# Shaping a nanobody against SsgA

The target is SsgA, a Streptomyces sporulation and cell division protein.

Target sequence: MTEPPDVEALRVPTTAFVMLARDDGAMVAAELVYRPQDCLAVGVALLGPGGTKVVWTFAWELLARGLMGPAGDGDIIVRPAPGPVAGVEVALVAPSVAALRLPACDVATIVRRIRARDGVDEHRIAPALDRELAAITNSV

Starting nanobody, numbered sequentially along the chain: QLQLVESGGGLVQAGGSMRLSCAASGSTSTYAMGWHRQAPGKQRELVAAIQGSLIIQDDSVKGRFTISRDNTKNTVYLQMNSLKVEDTAVYYCARAEDPLGPPDYWGQGTQVTVSS

The predicted pose of the binder on its target:
């Protein structure tokens, strides 16, 4: 009874820079995963050797808002992360220092795919979203 | 000084359910709390961890196990459903500054045995 098929999940392959306490950081293979049965959440699957994986699960709308500026829910903060390639940082609120840095293009990809599942008029909406994202990113 | 005490383990038939509890002697609300397990001859491995609204879990237990906490009781729970023989292990409660970082406190462990 608890074996739902995973065939309708949205998956975006990516890489993550995982930061833990004391500046330990590593690039790992990762996957952004959205499952319609858990429709408010997104997972960041961190892929280990031998096919093992660990999934960070939090609200997908934090990723969407975090592309444009700092967004949080009291426990985590998602924000744009500048660099040679634009990124998004998902960080725990202090005293923790655990964080993930994800490429902004991959975050934007899964956010757009999640929004497209609502069946909205995608041609008219997407340029407005891109303009708002650019405006907010430049105000820093 | 912080003590973590697990309870709720025992023998269960495959396909069954079990709930583990971990009582802490002090507040853990600002820390990551988690469950690890160690099967015979295996290394201790993370099962699930919770810090605020963030849940981190091993993919093999996603959809079957649910971690939760009650900060007013300083207690962390692991609800285990659809148990399999390979879930047989000693389960340890742990506290850490980060959910993937090394724990700084461990409980004594509780045995979970899943029989076919």
């Amino acid at each position: 009874m608890t074996e739902p098929p995973d065939v309708e999940a949205l998956r975006v392959p990516t890489t993550a820079f995982v930061m833990l306490a004391r500046d330990d950081g590593a690039m790992v293979a990762a996957e952004l995963v959205y499952r319609p049965q858990d429709c408010l959440a997104v997972g960041v699957a961190l892929l280990g050797p031998g096919g093992t994986k660990v999934v960070w699960t939090f609200a997908w709308e934090l990723l969407a808002r975090g592309l444009m500026g700092p967004a949080g829910d009291g426990d985590i903060i998602v924000r744009p992360a500048p660099g040679p390639v634009a990124g998004v940082e998902v960080a725990l609120v202090a005293p923790s220092v655990a964080a993930l840095r994800l490429p902004a293009c991959d975050v934007a990809t899964i956010v757009r795919r999640i929004r497209a599942r609502d069946g909205v008029d995608e041609h008219r909406i997407a340029p407005a979203l891109d303009r708002e994202l650019a405006a907010i990113t430049n105000s820093v | 000084q912080l003590q973590l005490v697990e309870s709720g383990g025992g023998l269960v038939q495959a396909g069954g359910s079990m709930r583990l509890s971990c009582a802490a002697s002090g507040s853990t609300s600002t820390y990551a709390m988690g469950w690890h397990r160690q099967a015979p001859g295996k290394q201790r491995e993370l099962v699930a961890a919770i810090q605020g609204s963030l849940i981190i879990q091993d993919d093999s237990v996603k959809g079957r196990f649910t971690i939760s906490r009650d900060n007013t009781k300083n207690t962390v729970y692991l609800q285990m459903n659809s148990l399999k023989v390979e879930d047989t292990a000693v389960y340890y409660c742990a506290r850490a500054e980060d959910p993937l970082g090394p724990p700084d406190y461990w409980g004594q462990g509780t045995q979970v045995t899943v029989s076919s």

All structures and binding outcomes here come from a prediction model, and none is measured.

## Design 1: S53I/I55M/I56M

Within the binder, S53I/I55M/I56M decreases predicted affinity. In the starting CDR2, Ser53 hydrogen-bonds to target Asp73 and Asp75, Ile55 pairs backbones with target Thr57, and Ile56 rests against target Val54 and Trp56. The variant cannot be placed reliably. Losing the serine hydroxyl may hurt, though any of the three substitutions could be responsible.

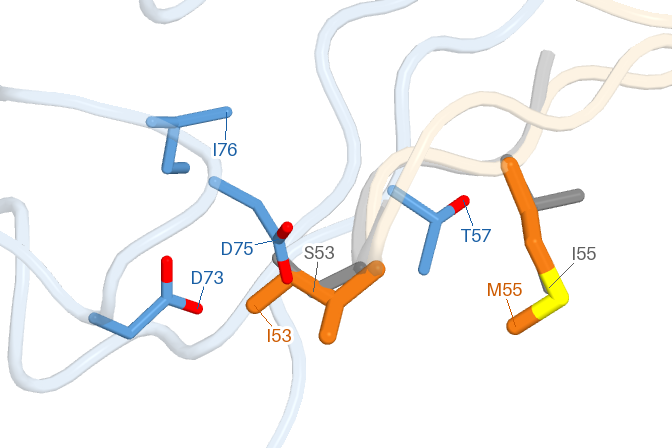
S53I and I55M laid onto the earlier pose near target Thr57, Asp73 and Asp75, with old side chains gray, new ones orange and target residues blue. Only one of the repeated predictions is pictured each time, with dashes for its possible hydrogen bonds; the text counts only contacts that most of the models share.

## Design 2: D58Y/D98S

As a variant of the starting design, D58Y/D98S is a weaker predicted binder. Binder Asp58 only grazes target Lys53, but Asp98 in CDR3 hydrogen-bonds to target Ser96 and the backbone of Ala21, Val97 and Ala98. No dependable pose emerges; a short, neutral serine may be unable to sustain that network.

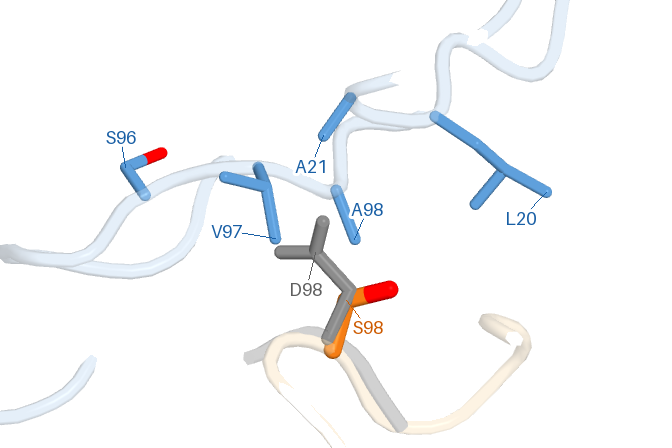
D98S beside target Ala21, Ser96, Val97 and Ala98.

## Design 3: T30G/Q51R

Carrying T30G/Q51R, the nanobody is predicted to bind more strongly, and it becomes the working design. Binder Gln51 makes only glancing contacts, whereas the longer Arg51 hydrogen-bonds to the backbone of target Val93 and Ala94, a plausible source of the gain. Binder Gly30 gives up threonine's faint contact with target Pro95. Elsewhere, binder Leu54 picks up target Ile76, and binder Asp98 loses its bond to target Ala21.

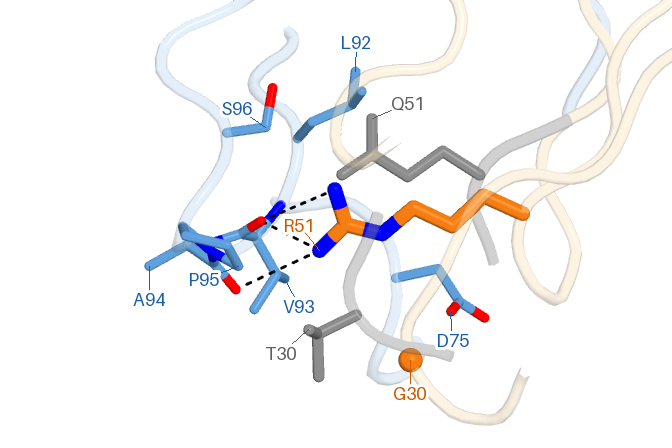
Q51R and T30G near target Asp75 and the stretch from Leu92 to Ser96.

## Design 4: D58N/A96L/E97L

For D58N/A96L/E97L, modelled binding is far better, and all three substitutions are carried forward. Binder Glu97 merely brushes target Pro95, while Leu97 packs against target Pro95 and Ser96. A nonpolar side chain probably suits the proline ring better than a charged one. Binder Asn58 still only grazes target Lys53, and binder Leu96 has no steady contact, so their contributions are unclear.

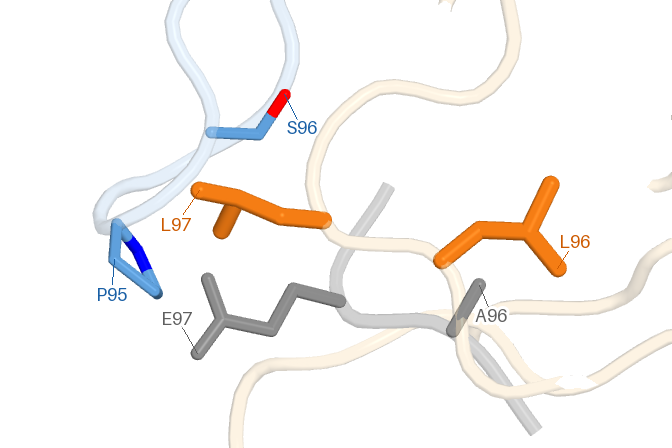
E97L and A96L with target Pro95 and Ser96.

## Design 5: S53Y/L54F

The S53Y/L54F variant is expected to bind far less tightly than the working design. Binder Tyr53 loses serine's hydrogen bonds to target Asp73 and Asp75. Binder Phe54 meets the same hydrophobic cluster as leucine: target Trp56, Phe58, Ile76 and Leu92. Two aromatic rings may be too bulky for this part of CDR2.

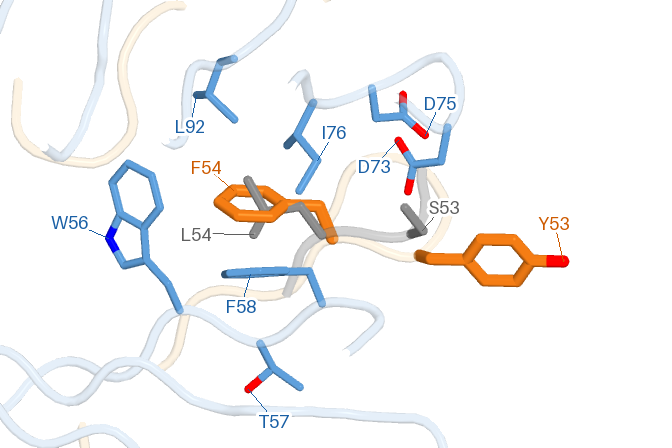
L54F and S53Y among target Trp56, Phe58, Asp73, Asp75, Ile76 and Leu92.

## Design 6: I56A/L97E/D98N

The I56A/L97E/D98N change sharply lowers predicted affinity. Binder Ala56 is too short to pack well against target Trp56. Binder Glu97 trades leucine's packing for a backbone hydrogen bond to target Ser96, and binder Asn98 rests on target Ala98 without aspartate's bond to target Ala21, which the working design has regained. A new contact between binder Leu100 and target Val54 apparently cannot compensate.

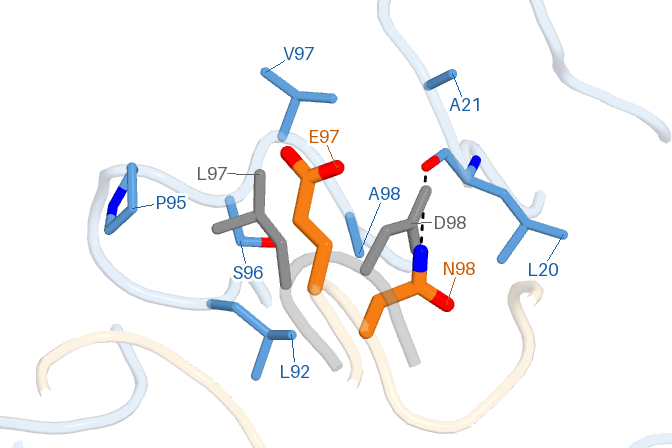
D98N and L97E near target Ala21, Pro95, Ser96 and Ala98.

## Design 7: R51S/L54K

As a variant of the working design, R51S/L54K is a much weaker predicted binder, with no reliable pose. Binder Lys54 would bring a charge into the hydrophobic cluster around target Trp56, where burying it is likely costly. Binder Ser51 probably also lacks arginine's reach to target Asp75 and Val93.

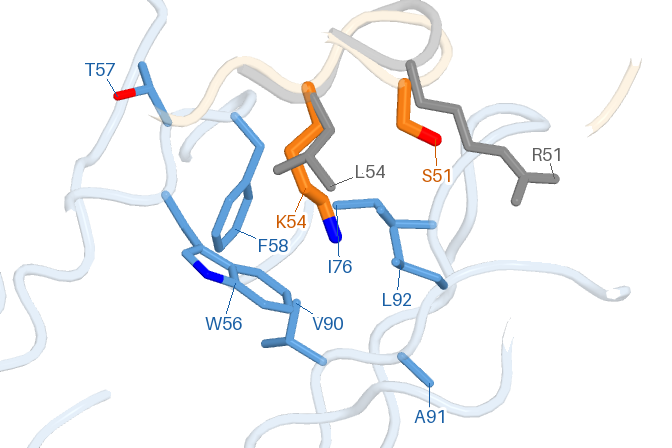
L54K and R51S laid onto the earlier pose, with target Trp56, Phe58, Ile76 and Leu92.

## Design 8: D98T/P99S

With D98T/P99S, the nanobody is predicted to bind far more weakly. Binder Thr98 loses the bond to target Ala21, and binder Ser99 contacts target Trp56 where proline lay against target Leu92. Binder Leu97 and Leu100 also lose packing, although CDR1 gains contacts with target Pro95 and Ser96. Removing both a polar anchor and a rigid proline may unsettle CDR3.

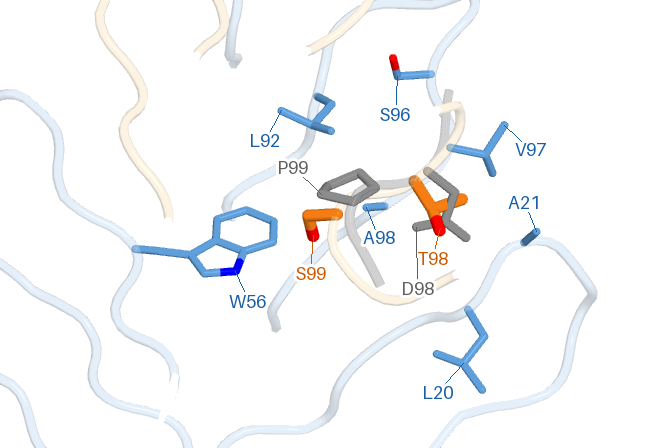
D98T and P99S near target Ala21, Trp56, Leu92, Val97 and Ala98.

## Design 9: G30M/I56L

For G30M/I56L, computed binding is worse. Binder Leu56 keeps target Trp56 and adds target Val54, while binder Met30 only skims target Ala94 and Pro95. Binder Leu97 loses its packing against target Ser96. These mixed changes do not clearly explain the decline.

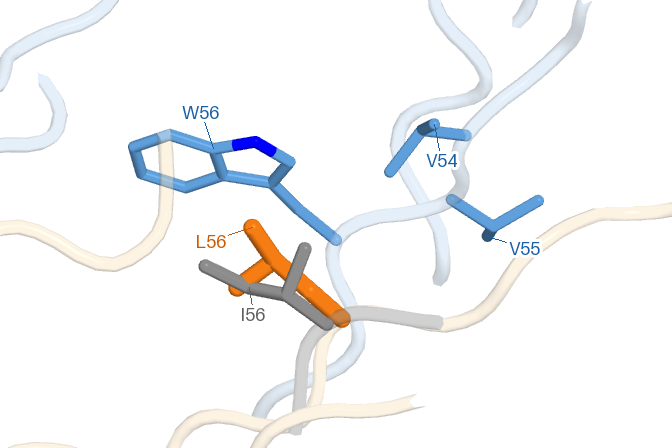
I56L beside target Val54, Val55 and Trp56.

## Design 10: S53R/I55M/D98E

The S53R/I55M/D98E variant is expected to bind much less tightly. Its contacts look attractive: binder Arg53 forms a salt bridge with target Asp73, binder Met55 adds packing against target Thr57, and binder Glu98 hydrogen-bonds to target Ser96, Val97 and Ala98. However, the hydrogen bonds to target Asp75 and Ala21 disappear. The fit of the shorter side chains may matter more than the added contacts.

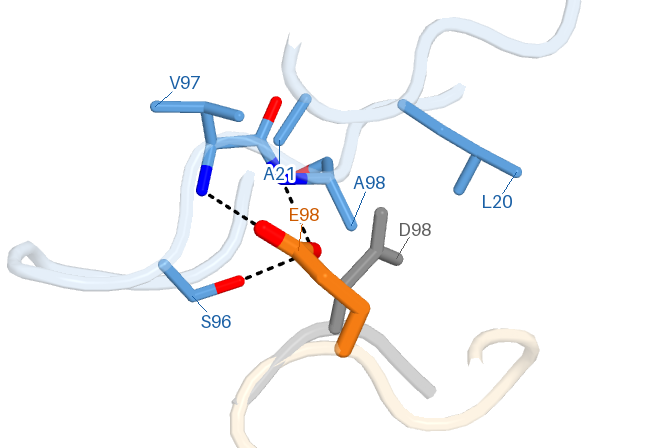
D98E among target Leu20, Ala21, Ser96, Val97 and Ala98.

## Design 11: R51H/G101A

Within the binder, R51H/G101A increases predicted affinity, and both substitutions join the working design. Binder His51 hydrogen-bonds to the backbone of target Asp75 and Val93 and lies against target Leu92, suggesting that a compact polar ring fits well here. Binder Ala101 makes no lasting contact, though it could influence loop shape.

The neighbouring contacts also rearrange. Binder Tyr31 now meets target Pro95, and the backbones of binder Ala32 and Leu96 bond to target Ser96. Binder Leu97 gives up its packing but pairs backbones with target Val97.

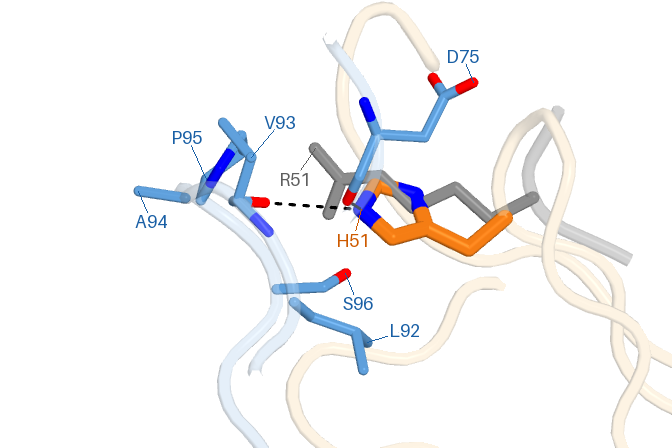
R51H with target Asp75, Leu92 and Val93.

## Design 12: S53L/L54T/L97S

Compared with the working design, S53L/L54T/L97S is a far weaker predicted binder and has no trustworthy pose. Binder Leu53 offers no hydroxyl to target Asp73, and the smaller, more polar binder Thr54 probably covers the hydrophobic cluster poorly. Binder Leu97 bonds to target Val97 through its backbone, so the effect of serine there is harder to judge.

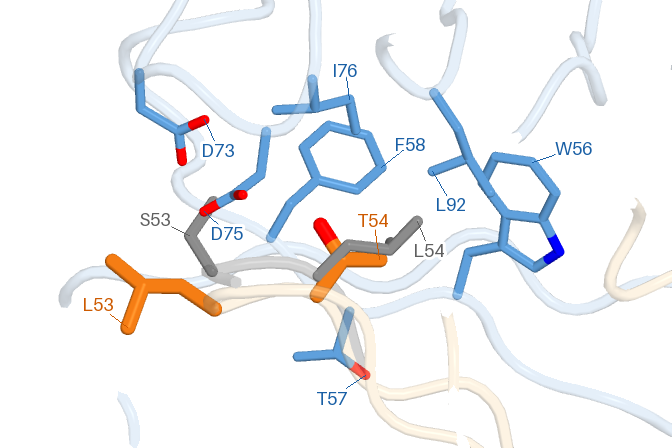
L54T and S53L near target Trp56, Phe58, Asp73, Asp75, Ile76 and Leu92.

## Design 13: Y31S/H51R

Carrying Y31S/H51R, the nanobody is predicted to bind more weakly. Binder Ser31 loses tyrosine's contact with target Pro95. Binder Arg51 keeps the bond to target Val93 but only packs against target Asp75, and three binder positions (32, 96 and 97) lose their backbone bonds to the target. This fits a preference for histidine, although the two substitutions cannot be separated.

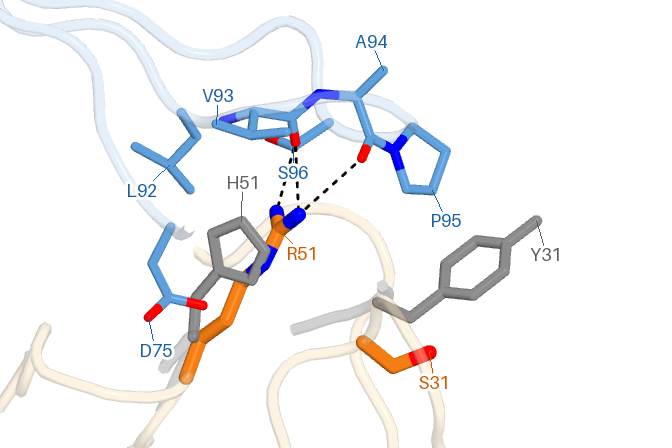
H51R and Y31S near target Asp75, Leu92, Val93, Pro95 and Ser96.

## Design 14: Y31L/I55A/D98Y

For Y31L/I55A/D98Y, modelled binding is far worse. Binder Leu31 loses touch with target Pro95, while binder Ala55 keeps its backbone pairing. Binder Tyr98 packs broadly but lacks the hydrogen bond to target Ala21. Farther away, binder His51 loses its bond to target Asp75 and binder Leu54 loses target Phe58, suggesting that the interface shifts.

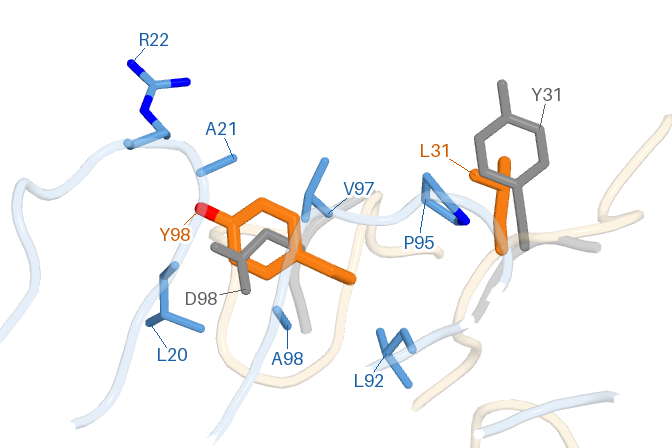
D98Y and Y31L with target Leu20, Ala21, Pro95, Val97 and Ala98.

## Design 15: G30Q/L54F

The G30Q/L54F variant is expected to bind far less tightly, and its position on the target is uncertain. Binder Gly30 lies close to the target loop from Val93 to Ser96, where glutamine may not fit. Binder Phe54 features in a second large decline, hinting that the hydrophobic cluster prefers leucine, though neither design tests it alone.

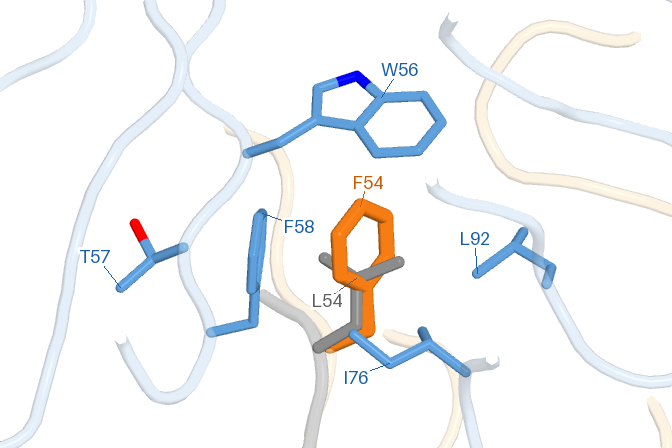
L54F among target Trp56, Phe58, Ile76 and Leu92.

## Design 16: S53K/I55S

The S53K/I55S change lowers predicted affinity. Binder Ser55 preserves the backbone bond to target Thr57. Binder Lys53 only brushes target Asp73 and Asp75, so a complementary charge seems a poor replacement for serine's well-placed hydrogen bonds.

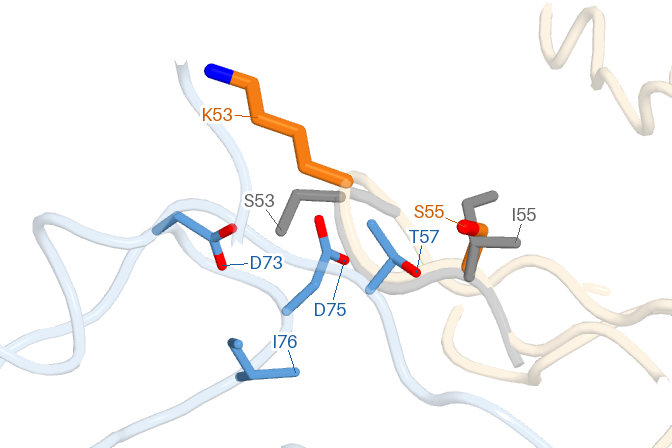
S53K and I55S beside target Thr57, Asp73 and Asp75.

## What SsgA wants from a binder

The best predicted binder is Design 11, which carries T30G/Q51H/D58N/A96L/E97L/G101A relative to the start and ranks far above it.

Final sequence: QLQLVESGGGLVQAGGSMRLSCAASGSTSGYAMGWHRQAPGKQRELVAAIHGSLIIQNDSVKGRFTISRDNTKNTVYLQMNSLKVEDTAVYYCARLLDPLAPPDYWGQGTQVTVSS

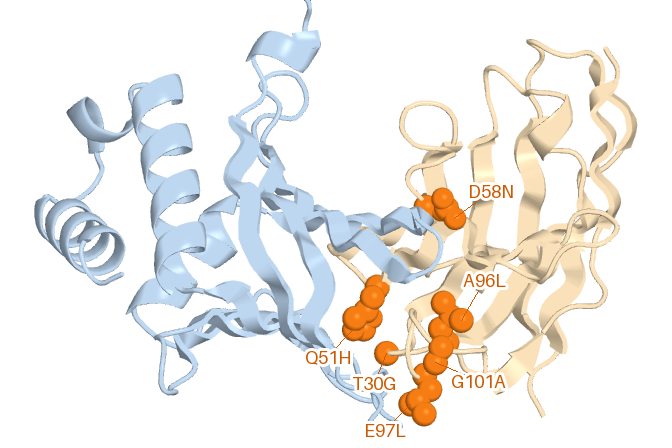
The final complex, with the target pale blue, the binder pale orange and side chains that differ from the start as orange spheres.

The predictions favor a binder that pairs with the target's strand: the backbones of binder Ile55, Gln57 and Asp59 bond to target Thr57, Val55 and Lys53. Alongside, they favor a small hydroxyl side chain at binder position 53 for target Asp73, leucine at 54 for the hydrophobic cluster, isoleucine at 56 for target Trp56, and histidine at 51 to bridge the backbones of target Asp75 and Val93.

In CDR3, the preferred pattern is Asp98 bonded to target Ala21, followed by nonpolar Pro99 and Leu100 covering target Leu92, Leu20 and Trp56. Binder Tyr31 rests on target Pro95, while the backbones of binder Ala32, Leu96 and Leu97 hold the same target loop.

The predictions argue against bulky side chains at binder positions 30 and 53, charged, polar or aromatic ones at 54, and replacing Asp98. Each warning comes from combined substitutions, but together they suggest that this target rewards precise fit more than added size or charge.